Side-chain replacements in a minibinder against Helicobacter pylori elongation factor P

The target is elongation factor P from Helicobacter pylori, a translation factor that helps ribosomes through runs of proline.

Target sequence: MAIGMSELKKGLKIELGGVPYRIVEYQHVKPGKGAAFVRAKIKSFLDGKVIEKTFHAGDKCEEPNLVEKTMQYLYHDGDTYQFMDIESYEQIALNDSQVGEASKWMLDGMQVQVLLHNDKAISVDVPQVVALKIVETAPNFKGDTSSASKKPATLETGAVVQVPFHVLEGETIKVNTETEEYLEKVK

Starting minibinder, 92 residues: DEKLDRLAATIYQLIDRADNSKRPKRIDEVVKDSLEEAAEHANAGNPGAQEVLRESREEEGDNIDIVLDKEGRAFGIDVQMKRRKGGKRRRR

Predicted starting complex, target first:
Amino acid sequence: MAIGMSELKKGLKIELGGVPYRIVEYQHVKPGKGAAFVRAKIKSFLDGKVIEKTFHAGDKCEEPNLVEKTMQYLYHDGDTYQFMDIESYEQIALNDSQVGEASKWMLDGMQVQVLLHNDKAISVDVPQVVALKIVETAPNFKGDTSSASKKPATLETGAVVQVPFHVLEGETIKVNTETEEYLEKVK
Amino acid sequence: DEKLDRLAATIYQLIDRADNSKRPKRIDEVVKDSLEEAAEHANAGNPGAQEVLRESREEEGDNIDIVLDKEGRAFGIDVQMKRRKGGKRRRR
Repeated sequence: MAIGMSELKKGLKIELGGVPYRIVEYQHVKPGKGAAFVRAKIKSFLDGKVIEKTFHAGDKCEEPNLVEKTMQYLYHDGDTYQFMDIESYEQIALNDSQVGEASKWMLDGMQVQVLLHNDKAISVDVPQVVALKIVETAPNFKGDTSSASKKPATLETGAVVQVPFHVLEGETIKVNTETEEYLEKVK
Repeated sequence: DEKLDRLAATIYQLIDRADNSKRPKRIDEVVKDSLEEAAEHANAGNPGAQEVLRESREEEGDNIDIVLDKEGRAFGIDVQMKRRKGGKRRRR
């Protein structure tokens, strides 16, 4: 449970002040006089912000209670998103803030990764590539620009992505959920 | 068994919700996925899961088609939840 200064390394998960962090950088400092210390950059799982923290000999921090579960998104009932653990079949309900930006890419039935801290969901991770149907986009117009310009397309989840002019309403496309970019049409 | 009771409850919950779903084709796929999950347990010999499949087919025969062998194992599942105007009631 308690993590000492000598155990700190890149990628380690620690908890400080009730907040779970991942160590993204660290430097072991051995001054000419005085005790060694570690200067670390740590990234919060809650807001993604990176802060710098100094750890001295004898300092301890806790290992966070973080659990990642594969869950199936069942449906949205207007107030909450319902998920089922694919191993235990236990259901949990997540609100808009817990789901966050993942709602832009989530289809009912999709498997996602849910990260829980102290049994409370803090984030939802969707697959990096998803296939979504276009529900609205501009048709090709007479006298199009003939440039490599793109047009906005609204997907079935409500997300808007830029697509090439040859892509039409009703087609299914692959999108990178991290960059929010059109990848290709699904054949 | 407690785990399969949760799955069965999810299946019945999804079937009930299908009558009021704003995305009817998506809910059909989720219902099918849950029944296929139950089918894995039924095909491994779990009698509770076999009963869930049999009951789902019987109760939703217009909407759910499950091909079962004599032992209760599933070889095909098709779901098309019809949405009828005029207050369709789910049977008990």

The site spans strands bearing target Q72, L74, Y75, M84, Y89 and Q91, together with loops bearing I86 to S88, L107, D108 and E156. The binder meets it with helix 1, from K3 to R17, and helix 2, from R26 to H41. Every structure and binding effect described here is a computational prediction, not a measurement. Each trial is built on, and compared with, the best design so far, called the reference.

Trial 1 combines R17K and E37V. Binder R17 lies against target Y75 and D77, while binder E37 touches and hydrogen-bonds to target Y89. Predicted affinity is essentially unchanged, and the reference stays. The lysine keeps Y75 and the valine keeps Y89 without the hydrogen bond, suggesting that the lost contacts contribute little.

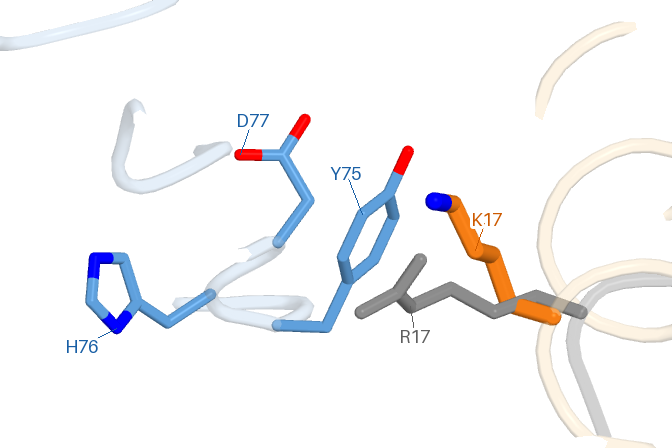
R17K beside target Y75, H76 and D77, with the old side chain gray, the new one orange and target residues blue. In every panel, a dashed line is a polar contact in that particular model; only those that persist from model to model count as bonds in the text.

Trial 2 shortens the same arginine with R17V and adds A38L, at a position with no steady target contact. The pair is predicted to be tolerated but is not kept. The valine still reaches target Y75 and the leucine finds no partner, so position 17 seems not to need a charge.

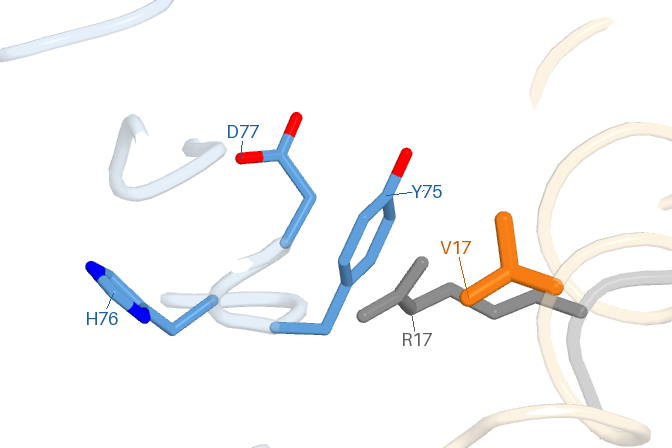
R17V near target Y75, H76 and D77.

Trial 3 makes E29R and S34L in helix 2, where neither old residue steadily touches the target. Predicted affinity increases, and this becomes the reference. Binder L34 now rests on target M84, while binder R29 remains unengaged. The added hydrophobic contact is the likelier cause, although the two replacements are not separated.

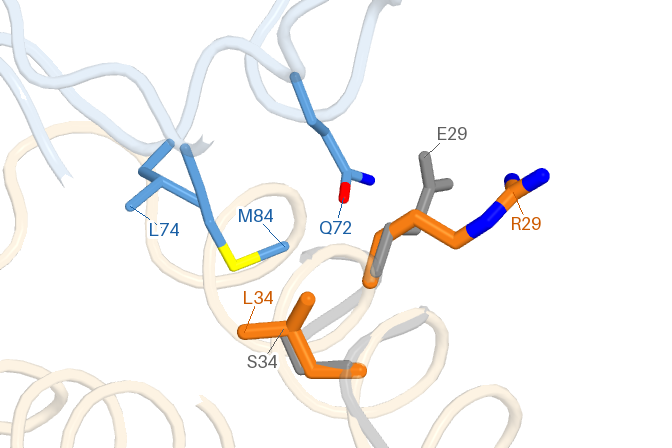
S34L and E29R, with target Q72, L74 and M84.

Trial 4, L14V, trims a helix 1 residue that touches target Y75. It scores above the reference and is carried forward. The valine retains Y75, binder L34 gains target L74, and binder D33 recovers a hydrogen bond to target Q72 lost in the previous trial. The smaller side chain may let helix 2 settle more closely.

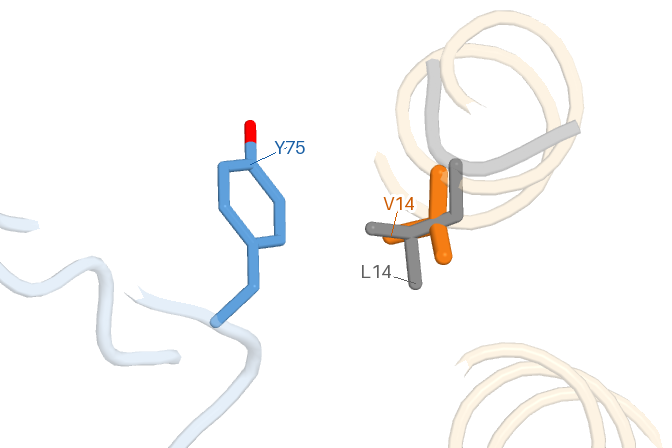
L14V next to target Y75.

In trial 5, E37H replaces the glutamate that hydrogen-bonds to target Y89. The calculation disfavors it. The histidine touches target I86 and Y89 and bonds to Q72, but binder Q13 loses its bond to target Q91, and binder T10 and R26 lose target L74 and L107, respectively. Those losses may outweigh the gains.

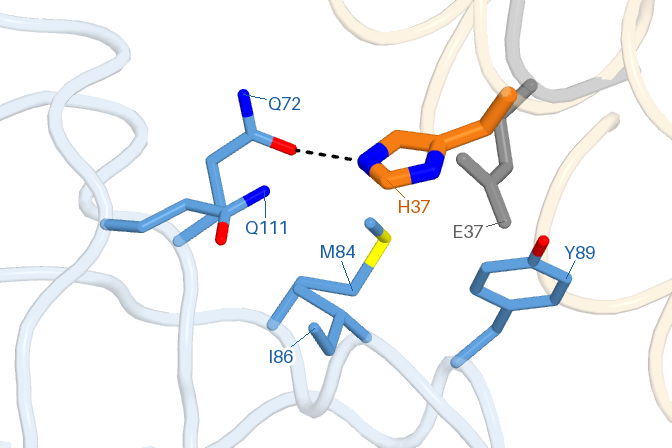
E37H among target Q72, M84, I86 and Y89.

Trial 6 combines K3H, Q13S, P24R and L34M. In the reference, binder K3 bonds to the backbone of target E87, and binder Q13 to target Y75 and Q91. Binder P24, in a loop, touches target Y75, and binder L34 covers target L74 and M84. Predicted affinity decreases sharply. The binder cannot be placed reliably, so no single replacement can be blamed.

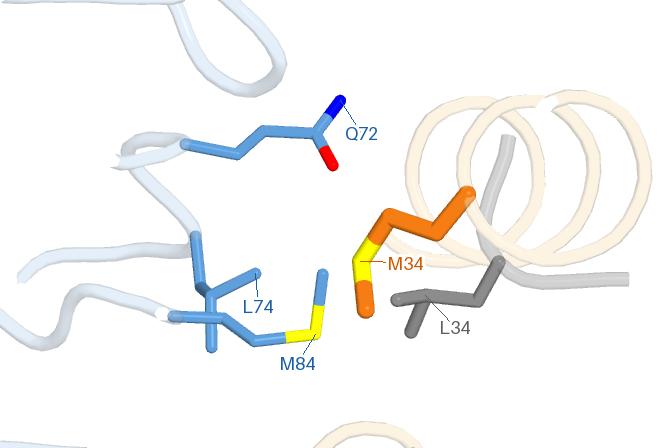
L34M with target Q72, L74 and M84.

Trial 7 revisits three of those positions with K3Y, Q13L and P24R, and adds R26H, at an arginine that contacts target L107 and D108 and forms a salt bridge with E156. The set is predicted to be severely damaging, and the binding mode is again uncertain. Both sets alter two hydrogen-bonding residues and remove a proline that may stiffen the loop, any of which could matter.

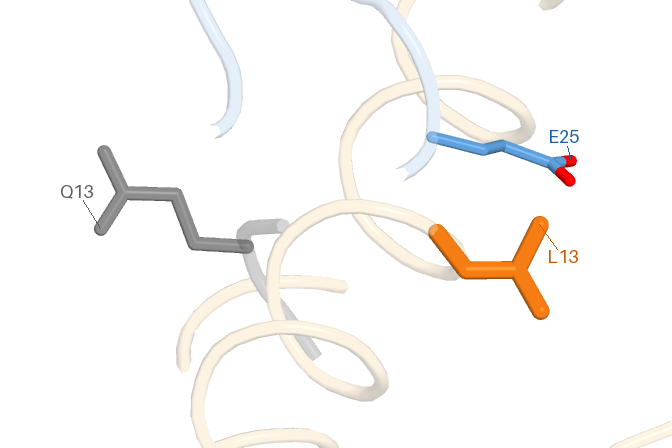
Q13L near target E25, with the old binder laid onto the new pose.

Trial 8 is L7I, at a helix 1 leucine lying against target M84 and Y89. It scores far below the reference. The isoleucine keeps Y89 but loses M84, and binder K3 and Q13 lose their respective bonds to target E87 and Y75. Size is unchanged, so shape probably matters: branching nearer the backbone may shift how the helix sits.

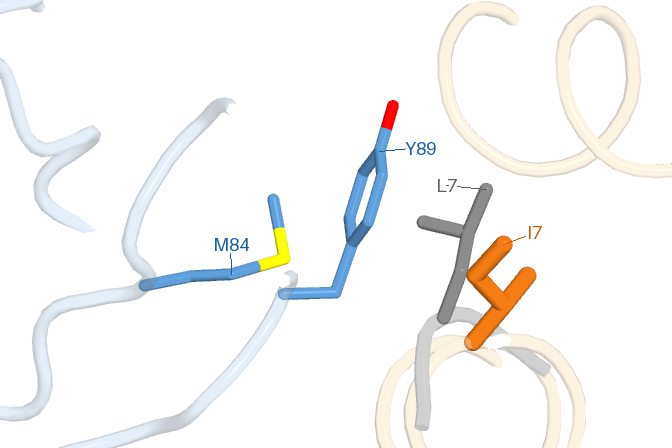
L7I beside target M84 and Y89.

Trial 9 brings together R17I, D33V, E37H and S56I. The first three old residues contact target Y75, Q72 and Y89, respectively, while binder S56 in helix 3 has no steady partner on the target. The combination is predicted to improve binding and becomes the reference. Binder I17 lies on target Y75 and binder V33 on target Q72, and the histidine again bonds to Q72 and touches target I86 and Y89. Since E37H alone was disfavored, context appears to matter. Perhaps removing the aspartate leaves Q72 free for the histidine, though the other replacements could simply outweigh its cost.

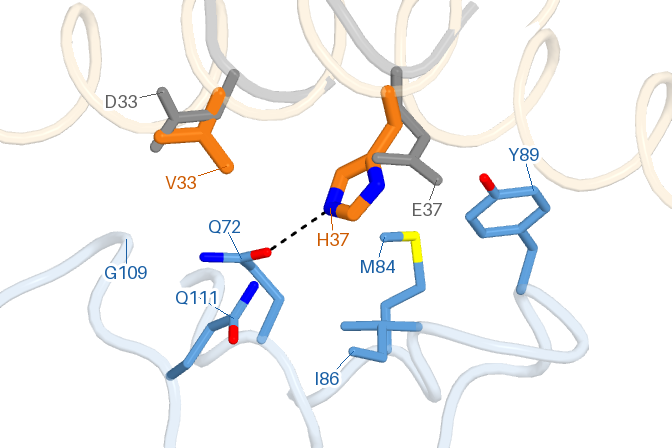
E37H and D33V with target Q72, M84, I86 and Y89.

Trial 10, V30P, alters a helix 2 residue touching target L74 and D108. It scores level with the reference and is not adopted. Proline keeps both contacts. It usually strains a helix, but may cost less this near the helix's start.

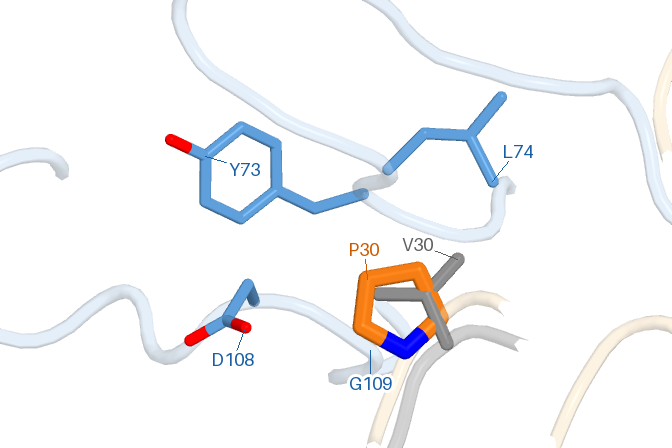
V30P near target Y73, L74, D108 and G109.

Trial 11 applies H37F to the histidine bonded to target Q72. Predicted affinity hardly moves, so histidine stays. The phenyl ring spreads over target Q72, M84, I86 and Y89, and broader packing plausibly offsets the missing hydrogen bond.

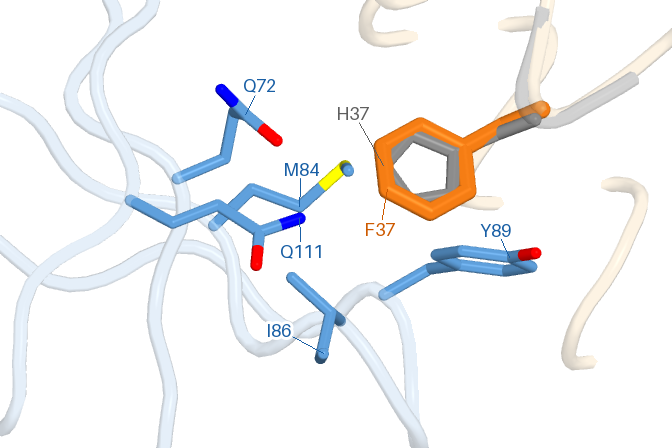
H37F among target Q72, M84, I86 and Y89.

Trial 12, I17V, shortens a side chain resting on target Y75. The calculation is indifferent, and the reference stands. Valine maintains the contact, while binder V14 and R23 also reach the ring, so the extra methyl group looks dispensable.

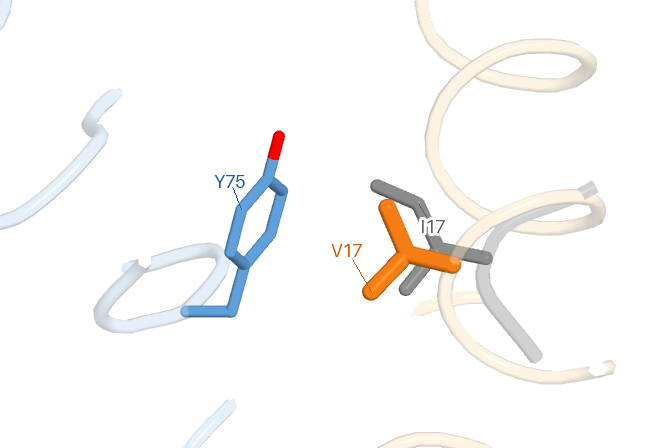
I17V beside target Y75.

Trial 13 makes T10V, Q13R, E55R and G76S. Binder T10 bonds to target Q91 and binder Q13 to target Y75 and Q91, while the other two lack steady target contacts. The set is predicted to be tolerated, without gain, and is not retained. Binder V10 meets target M84, and binder R13 keeps a bond to Q91, so new packing may compensate for the lost polar contacts.

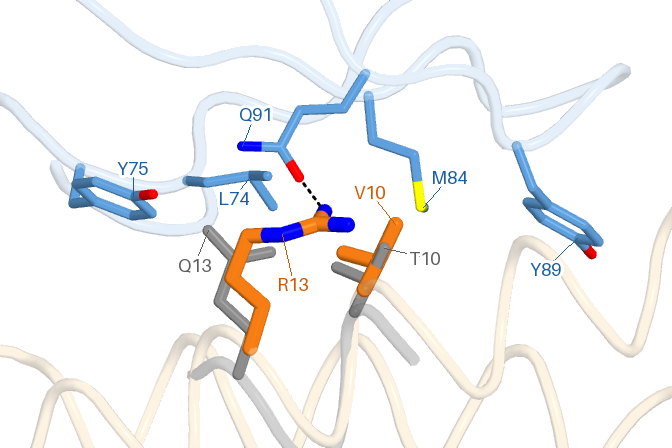
T10V and Q13R with target Y75, M84 and Q91.

Trial 14, R29A, truncates an arginine that now leans on target L107. Predicted binding is about the same, and the reference is unchanged. Alanine makes no steady target contact, so the arginine appears to add little, which supports S34L as the useful part of trial 3.

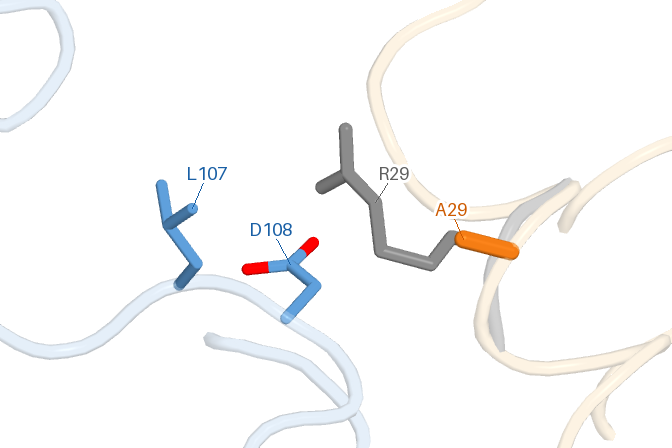
R29A near target L107 and D108.

Trial 15 pairs I17N, at the contact with target Y75, and L34V, at the contact with target L74 and M84. Predicted affinity decreases slightly. Asparagine still touches Y75, but valine reaches only M84, and binder T10 loses its bond to target Q91. Shorter reach at position 34 is a plausible cause, though the asparagine may contribute.

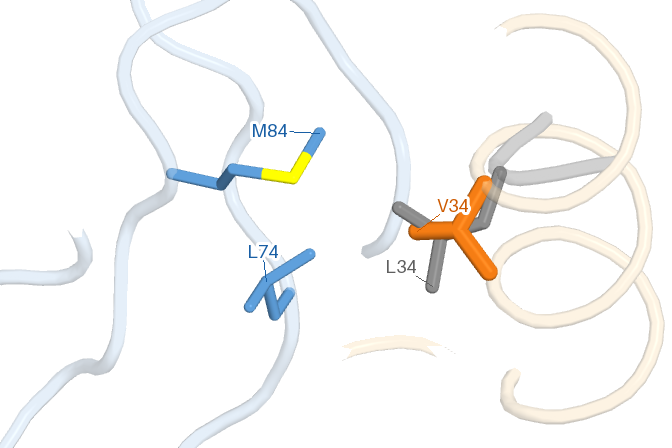
L34V beside target L74 and M84.

The best design is that of trial 9, carrying L14V, R17I, E29R, D33V, S34L, E37H and S56I. It scores far above the start, and its interface is predicted with confidence.

Final sequence: DEKLDRLAATIYQVIDIADNSKRPKRIDRVVKVLLEHAAEHANAGNPGAQEVLREIREEEGDNIDIVLDKEGRAFGIDVQMKRRKGGKRRRR

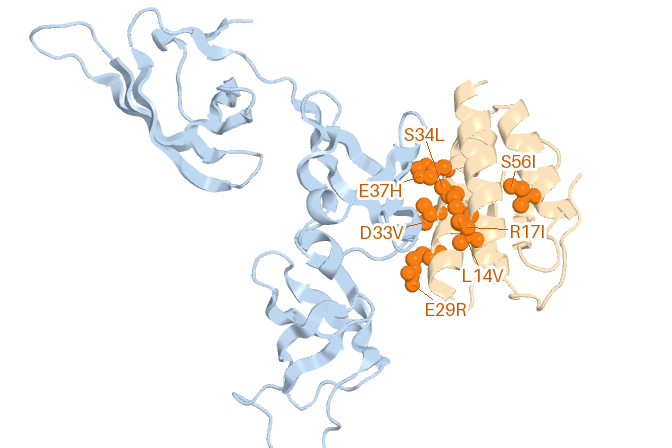
The final complex, with the target pale blue, the binder pale orange and side chains that differ from the start as orange spheres.

The predictions favor a hydrophobic center fitted to target L74, M84 and Y89, with leucine at binder positions 7 and 34 and a compact nonpolar residue at 30. At binder position 14, valine is preferred to leucine. Around this center, the best design keeps polar contacts from binder K3 and R6 to the backbone of target E87 and S88, from binder Q13 to target Y75 and Q91, from binder R26 to target D108, and from binder H41 to target Y89, although none of these residues is tested alone. Histidine and phenylalanine serve equally at binder position 37 when valine occupies 33, and positions 17 and 29 are permissive. The calculation argues against isoleucine at 7, histidine at 37 without its accompanying replacements, changing binder K3, Q13 and P24 together and, more tentatively, shortening binder L34.